Biochemist: What is the target, and how does the starting design sit on it?

Structural biologist: It is a single-stranded DNA-binding protein from an unclassified Acinetobacter, possibly just one domain. All structures and binding effects here are computed, not measured.

Biochemist: The target's sequence is: MIEALVSGKMLAKPTQKEGKNKKPFVLARVTAQSHNEDSVTVSVIAFNEDAQETLLKLDKGDLVSIAGKASPKLWEDLKGEKHSSLDLVANRVLTVFDATATNSQKAEGANV

The starting nanobody, numbered sequentially, is: EVQLVESGGGLVQAGGSLRLSCVASGILIEPEVLAWYRQPPGNERDWVATIMSIWKFYADSVKGRFTVSRDNAKNTLYLQMNSLEPEDTATYYCWDYDDDIWGQGTLVTVSS

Predicted starting complex, target first:
Amino acid sequence: MIEALVSGKMLAKPTQKEGKNKKPFVLARVTAQSHNEDSVTVSVIAFNEDAQETLLKLDKGDLVSIAGKASPKLWEDLKGEKHSSLDLVANRVLTVFDATATNSQKAEGANV
Amino acid sequence: EVQLVESGGGLVQAGGSLRLSCVASGILIEPEVLAWYRQPPGNERDWVATIMSIWKFYADSVKGRFTVSRDNAKNTLYLQMNSLEPEDTATYYCWDYDDDIWGQGTLVTVSS
């Protein structure tokens, strides 16, 4: 079991496909930058309702932090190049918007 | 341009097995997230299974009976369906998350 916290940018709007009478999960792609690599694609699936709700507020380019169960993967594209990716089952999703909005409303001390 | 073509559907007796195939006729965006959905007659489309790299997720109604798998060399997604029941009767579709495209579907009929 690998638990990870990944910070990055949303590659596209999250996708939600409804199952029978419920919304079973949200899918998302996040790009995370590594110190030694340009970027790593993170494939995110969220079954947790709070995580789904938070992801659905996001758009392409939005900053996000996601905590969950992770599995690294190596794969080879059609050009023969090898790539690293990360699969993540989201337990918790945090956005800068939620943190900023909460702080601004609670810490509002000046109209300037 | 990516197109998805399902095959392997047909008439099968309850308790039987069937293997569906979904062949992609193009270059999928990697790493792929692929899924099976089904639409029972007169009902809405319902989620069956998702493959996300090494992880496989199943709807509760098929867990233990169905297995999703991927053959990267053949650009093919499979759904092995065992212990089929009349309630499994549906048109089965494959779906590619990144391109948001569906196949045309393959009909599975399970007779009692």
């Amino acid at each position: 079991m690998i638990e990870a916290l990944v910070s990055g940018k949303m590659l596209a709007k999250p996708t939600q496909k409804e199952g029978k009478n419920k919304k079973p999960f949200v899918l998302a792609r996040v790009t995370a930058q590594s110190h030694n690599e340009d970027s790593v694609t993170v494939s995110v699936i969220a079954f947790n309702e709070d995580a789904q709700e938070t992801l659905l507020k996001l758009d392409k380019g939005d900053l996000v932090s996601i905590a969950g169960k992770a599995s690294p993967k190596l794969w080879e594209d059609l050009k023969g190049e090898k790539h690293s990716s990360l699969d993540l089952v989201a337990n918790r999703v945090l956005t800068v918007f939620d943190a900023t909005a909460t702080n601004s409303q609670k810490a509002e001390g000046a109209n300037v | 341009e990516v197109q998805l073509v399902e095959s392997g559907g047909g008439l099968v007796q309850a308790g039987g097995s069937l293997r569906l195939s979904c062949v992609a006729s193009g270059i999928l965006i990697e790493p792929e997230v692929l899924a099976w959905y089904r639409q029972p007659p007169g009902n809405e489309r319902d989620w069956v299974a998702t493959i996300m790299s090494i992880w496989k997720f199943y709807a509760d109604s098929v867990k233990g009976r169905f297995t999703v798998s991927r053959d990267n060399a053949k650009n093919t997604l499979y759904l092995q369906m065992n212990s089929l029941e009349p309630e499994d009767t549906a048109t089965y579709y494959c779906w590619d998350y990144d391109d948001d495209i569906w196949g045309q579907g393959t009909l599975v009929t399970v007779s009692s």

Structural biologist: The nanobody lies across the target's strands and nearby loops. Its CDR2 covers target Ile45, Phe47, Ser71, Asp87 and Val89. CDR3 rests on target Thr15 and Leu27 and forms salt bridges with Lys17 and Arg29. CDR1 reaches target Trp75 and Leu78, while framework Trp47 lies against target Pro24 and Phe25.

Biochemist: How do you rate Ser53Tyr with Ile54Thr, in CDR2?

Structural biologist: Very harmful, by prediction. Binder Ser53 hydrogen-bonds to target Asp87, and Ile54 touches target Ser71. The variant has no reliable pose, but tyrosine may be too bulky to replace serine.

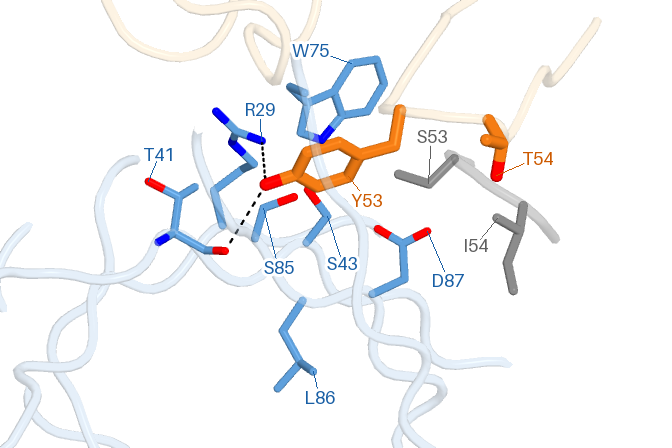
Ser53Tyr and Ile54Thr near target Ser43, Trp75 and Asp87, with old side chains gray, new ones orange and target residues blue. The close-ups each come from a single predicted structure, whose polar contacts are dashed; a bond that most other predictions lack is treated as absent in the text.

Biochemist: Does Trp55Phe with Phe57Met weaken the hold?

Structural biologist: Yes, the predicted hold is reduced. These CDR2 rings cover target Lys69, Ser71, Ile45, Phe47 and Val89. With no trustworthy new pose, I cannot separate the two changes.

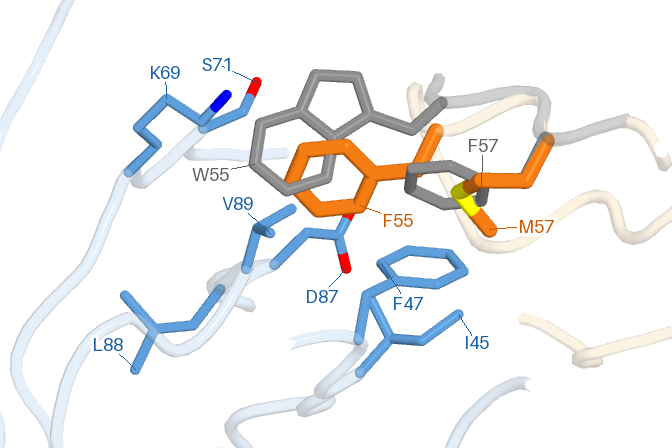
Trp55Phe and Phe57Met, laid onto the earlier pose, near target Ile45, Phe47 and Val89.

Biochemist: Is Pro31Met with Met52Lys and Trp55Lys a gain or a loss?

Structural biologist: A large predicted loss. CDR1's Pro31 contacts target Arg29, and CDR2's Met52 lies on target Ser43, Ile45 and Asp87. No clear pose emerges; two lysines may suit this partly hydrophobic surface poorly.

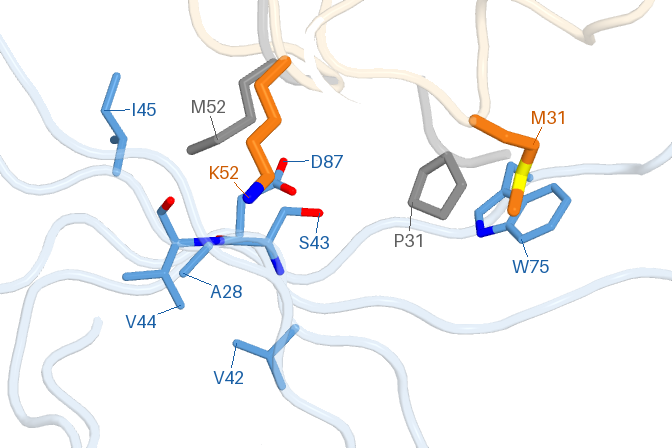
Pro31Met and Met52Lys, laid onto the earlier pose, near target Ser43, Ile45 and Trp75.

Biochemist: How would you rate Met52Tyr with Trp55Leu?

Structural biologist: Most likely very harmful in the model. The pose is uncertain, but a rigid ring may not fit against target Ile45 as flexible methionine does, and leucine offers target Val89 less surface.

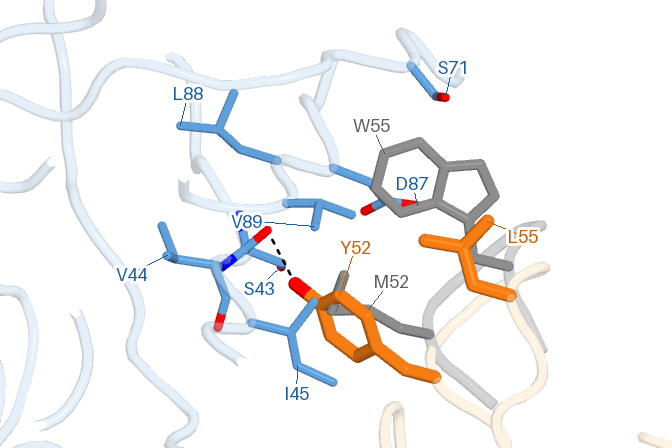
Met52Tyr and Trp55Leu near target Ile45, Asp87 and Val89.

Biochemist: Do Ser53Leu, Asp98Gln and Asp100Arg loosen the grip?

Structural biologist: Yes, the computed grip is far weaker, with no dependable pose. Leucine cannot keep serine's hydrogen bond, and the CDR3 changes remove the acids paired with target Arg29 and Lys17. Any could matter.

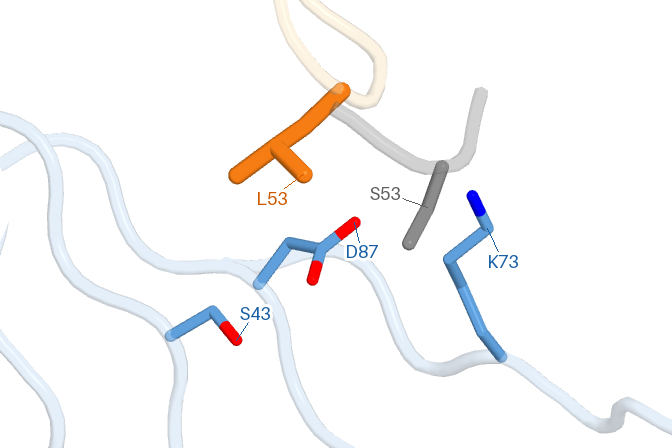
Ser53Leu near target Ser43, Lys73 and Asp87.

Biochemist: Gain or loss for Trp55Ile, Phe57Ile and Asp100Trp?

Structural biologist: Seemingly neither; the prediction is a wash. The pose shifts. Binder Ile55 makes a backbone hydrogen bond to target Asp87, Ile57 retains target Ile45 and Phe47, and Trp100 trades the salt bridge for contact with target Thr15. New contacts may offset those lost. We keep the starting design.

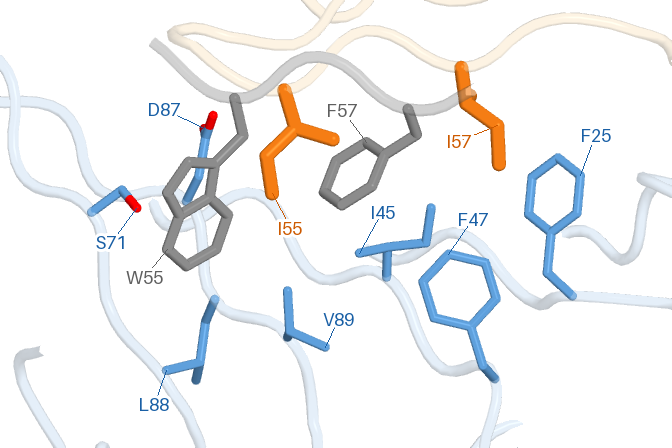
Trp55Ile and Phe57Ile near target Ile45, Phe47 and Asp87.

Biochemist: What is your rating of Ile54Gly with Trp95Ser?

Structural biologist: Neutral, the model suggests. Glycine gives up target Ser71. In CDR3, Trp95 covers target Thr15, Lys17 and Leu27, whereas serine only grazes Lys17. Both large side chains look dispensable here, though new contacts from binder Leu28 and Ser53 may compensate. Neither change is kept.

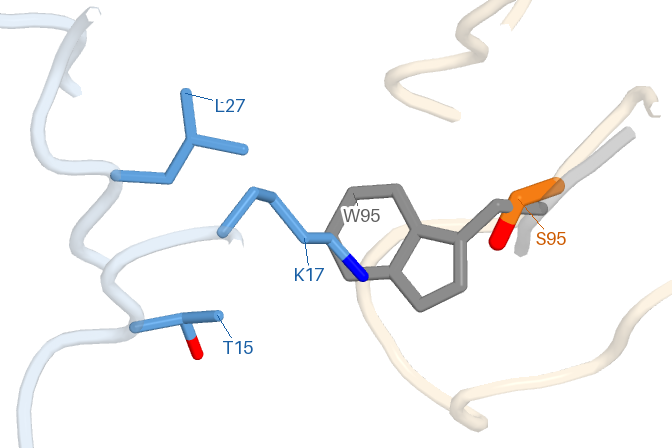
Trp95Ser near target Thr15, Lys17 and Leu27.

Biochemist: Does Ile29Arg with Glu32Asp, in CDR1, reduce the hold?

Structural biologist: No, the predicted hold becomes firmer. Binder Glu32 only brushes target Arg29, but the shorter Asp32 bridges target Arg29 and Lys73 and hydrogen-bonds to Ser43. The binder's new Arg29 lies on target Trp75, which isoleucine does not steadily reach. These gains apparently outweigh like charges nearby, target Asp87 and Arg29 respectively. This becomes the best design so far.

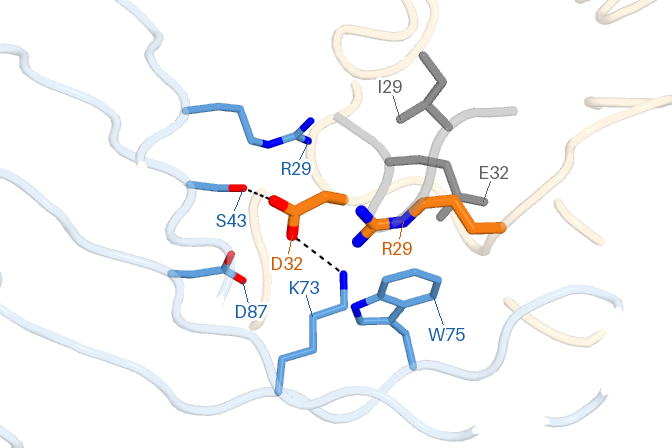
Glu32Asp and Ile29Arg near target Arg29, Ser43, Lys73 and Trp75.

Biochemist: On that background, is Tyr97Leu with Asp100Glu a gain or a loss?

Structural biologist: A large computed loss. In CDR3, Leu97 still touches target Thr15 and Leu27 but lacks tyrosine's hydrogen bonds to the backbone of target Ala28 and Arg29. Glu100 keeps its charge yet loses the bridge to target Lys17.

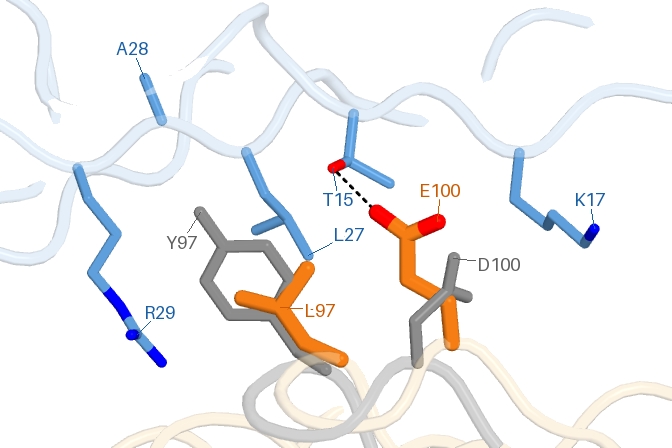
Tyr97Leu and Asp100Glu near target Thr15, Lys17, Leu27 and Arg29.

Biochemist: How does Phe57Tyr with Asp100Glu rate?

Structural biologist: Very harmful, as modelled, and without a convincing pose. A hydroxyl may be unwelcome against target Ile45 and Phe47, but this round shares Asp100Glu with the previous one, so that change is suspect too.

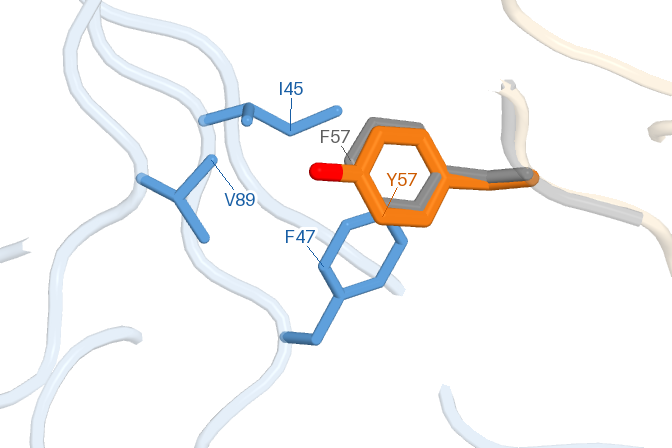
Phe57Tyr near target Ile45, Phe47 and Val89.

Biochemist: Does Met52His with Tyr97Thr weaken binding?

Structural biologist: Yes, predicted binding is reduced. Binder His52 gains hydrogen bonds to target Ser43, while binder Asp32 loses its own. Thr97 retains only target Leu27. The new polar contacts apparently cannot make up for what goes.

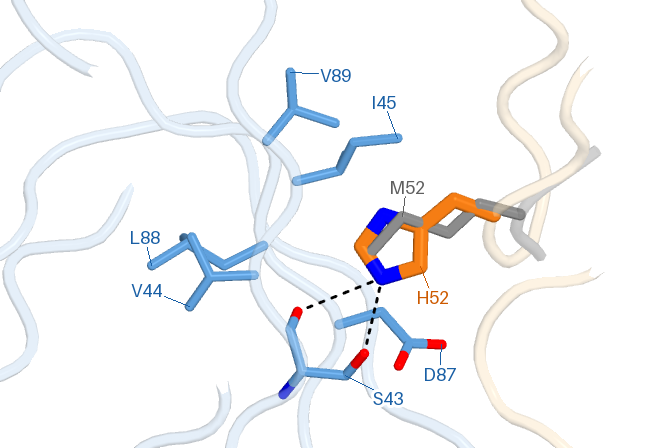
Met52His near target Ser43, Ile45 and Asp87.

Biochemist: Is Val33Tyr with Trp95Tyr a gain or a loss?

Structural biologist: A heavy loss in the prediction. CDR1's residue 33 leaves target Leu27 for Thr15 and Arg29, and Tyr95 makes no lasting contact. The pose shifts, pulling framework Tyr37 and Trp47 off target Lys17, Pro24 and Phe25. Since serine is tolerated at 95 alongside Ile54Gly, I suspect the bulk at 33.

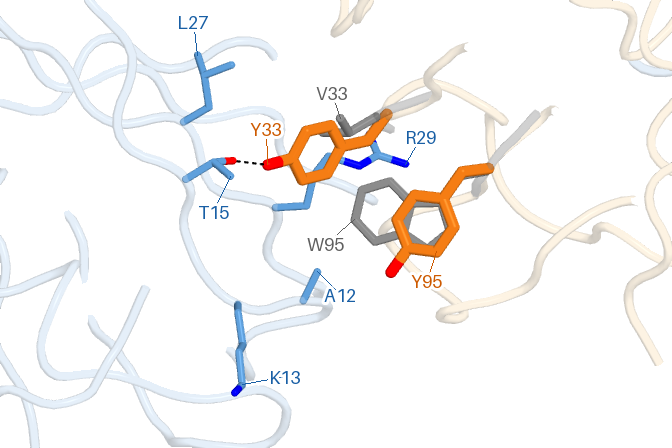
Val33Tyr and Trp95Tyr near target Thr15, Leu27 and Arg29, with the old binder laid onto the new pose.

Biochemist: Your rating for Asp32Phe with Phe57Asn?

Structural biologist: Predicted to be very harmful. No pose is reliable, but both changes look mismatched: a hydrophobic ring replaces the acid beside target Arg29 and Lys73, and a polar amide replaces the ring on target Ile45 and Phe47.

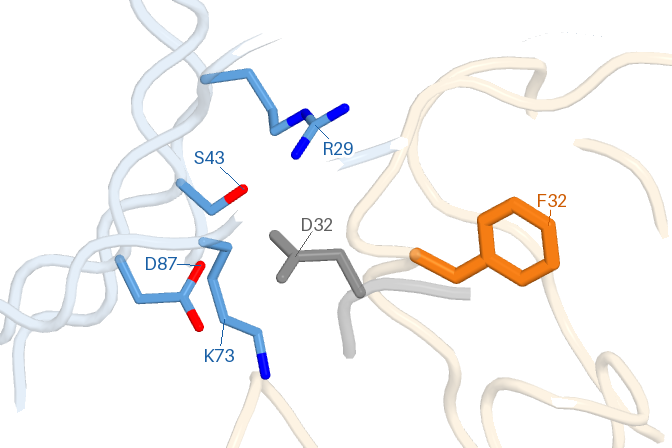
Asp32Phe near target Arg29, Ser43, Lys73 and Asp87.

Biochemist: Does Leu34Met with Trp55Phe loosen the hold?

Structural biologist: No, the modelled hold tightens. Neither side chain at CDR1 position 34 steadily touches the target, and Phe55 keeps tryptophan's partners, target Lys69, Ala70, Ser71, Asp87 and Val89. Binder Thr50 and Met52 newly reach target Phe25 and Leu88 respectively, but the contacts do not clearly explain the gain. The earlier loss with Trp55Phe may reflect Phe57Met or the different background. This is now the best design so far.

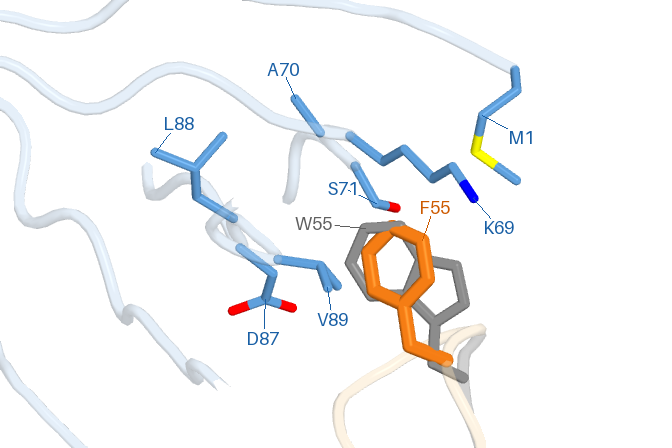
Trp55Phe near target Lys69, Ser71, Asp87 and Val89.

Biochemist: Are Leu28Thr, Glu30Pro and Tyr97Trp together a gain or a loss?

Structural biologist: Seemingly a gain, by prediction. The CDR1 changes give up contacts with target Leu78, Trp75 and Ser85, and a salt bridge to Lys73. Binder Trp97 keeps target Thr15, Leu27 and Arg29, adds Ala28 and Ser43, and hydrogen-bonds to Thr15. Its broader ring plausibly helps, though no variant isolates it. All three enter the best design so far.

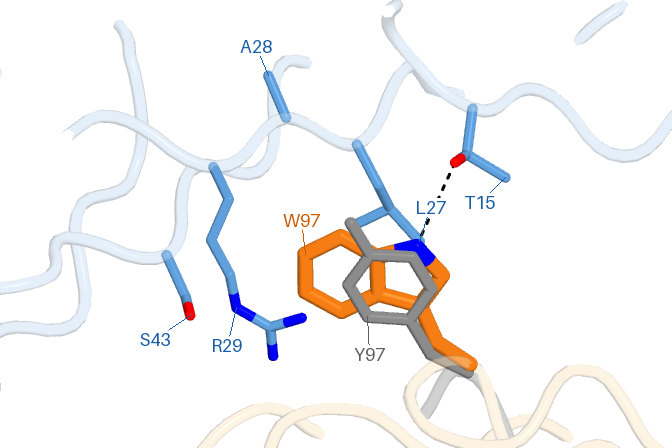
Tyr97Trp near target Thr15, Leu27, Ala28, Arg29 and Ser43.

Biochemist: How do you rate the binder changes Arg29Ile and Trp97Phe?

Structural biologist: Harmful, according to the model. Isoleucine keeps contact with target Trp75 and removes a positive charge near Lys73. Phenylalanine loses target Ala28, Ser43 and the hydrogen bond to Thr15, which makes it the likelier cause.

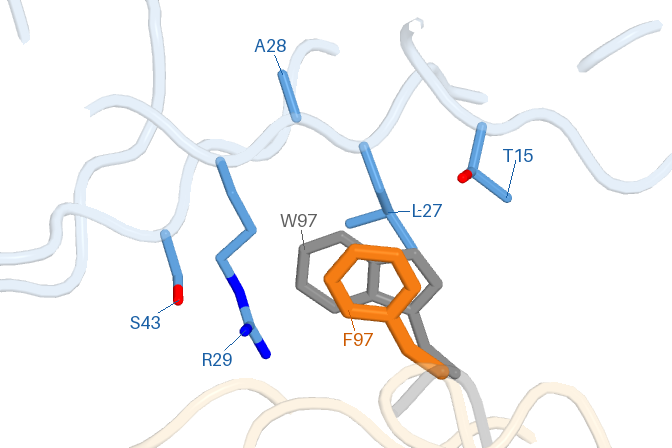
Trp97Phe near target Thr15, Ala28 and Ser43.

Biochemist: Do Arg29Gly, Ser53Tyr and Phe57Leu reduce the binder's hold?

Structural biologist: Yes, the expected hold drops sharply. Glycine scarcely reaches target Trp75. Tyr53 lies against target Ser71 and Lys73 but loses serine's hydrogen bond, now made to Ser71. Leu57 keeps target Phe47 while losing Ile45 and Val89. The damage may be shared.

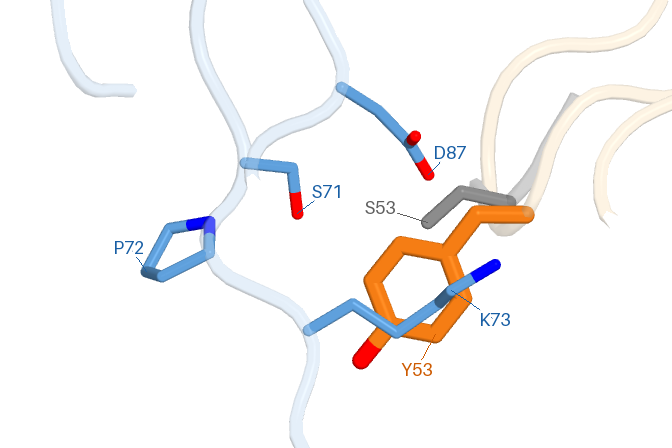
Ser53Tyr near target Ser71, Lys73 and Asp87.

Biochemist: Gain or loss for Asp32Leu, Met52Lys and Asp98Gln?

Structural biologist: A large predicted loss, with no credible pose. Both binder acids paired with target Arg29 disappear, and lysine brings charge to where methionine touches target Ile45 and Leu88.

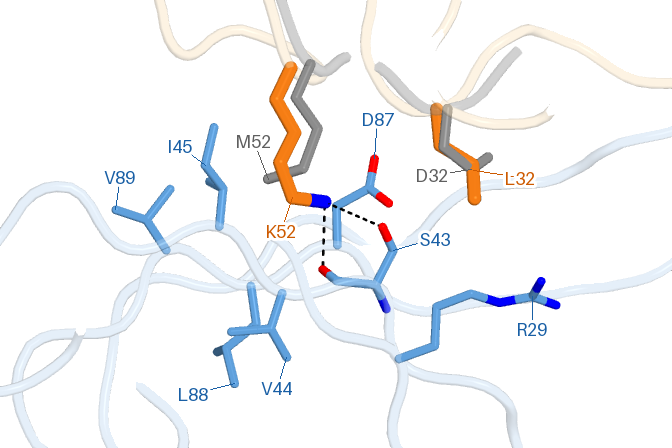
Met52Lys and Asp32Leu near target Arg29, Ile45 and Asp87.

Biochemist: Which design is best overall?

Structural biologist: The one carrying Leu28Thr, Ile29Arg, Glu30Pro, Glu32Asp, Leu34Met, Trp55Phe and Tyr97Trp. It is predicted to bind far better than the start, with a confidently modelled interface.

Its sequence is: EVQLVESGGGLVQAGGSLRLSCVASGITRPPDVMAWYRQPPGNERDWVATIMSIFKFYADSVKGRFTVSRDNAKNTLYLQMNSLEPEDTATYYCWDWDDDIWGQGTLVTVSS

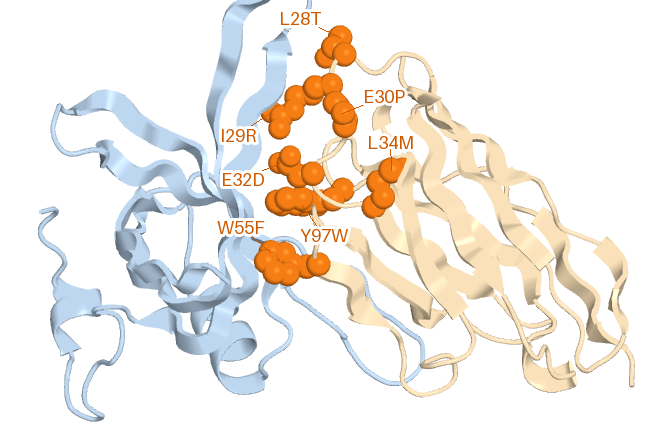
The final complex, with the target pale blue, the binder pale orange and side chains that differ from the start as orange spheres.

Biochemist: So what does this target want from a binder?

Structural biologist: The predictions favor acids facing its basic residues: binder Asp32 between target Arg29 and Lys73, with Asp98 also on Arg29. They favor a broad, hydrogen-bonding ring at binder 97, best tryptophan, over target Thr15 and Leu27. In CDR2, they favor hydrophobic Met52, Phe55 and Phe57 across target Ile45, Phe47 and Val89, with small, polar Ser53 beside target Ser71 and Asp87. Binder Arg29 and framework Trp47 add contact with target Trp75 and Phe25 respectively.

Binder positions 54 and 95 appear more forgiving. At 100, aspartate pairs with target Lys17; tryptophan is tolerated in one shifted pose, but glutamate and arginine appear only in losses. The predictions argue against bulk at binder 33 or 53, charge or rings at 52, polar groups at 57, smaller side chains at 97 and hydrophobic ones at 32. Every round combines changes, so each preference remains an inference.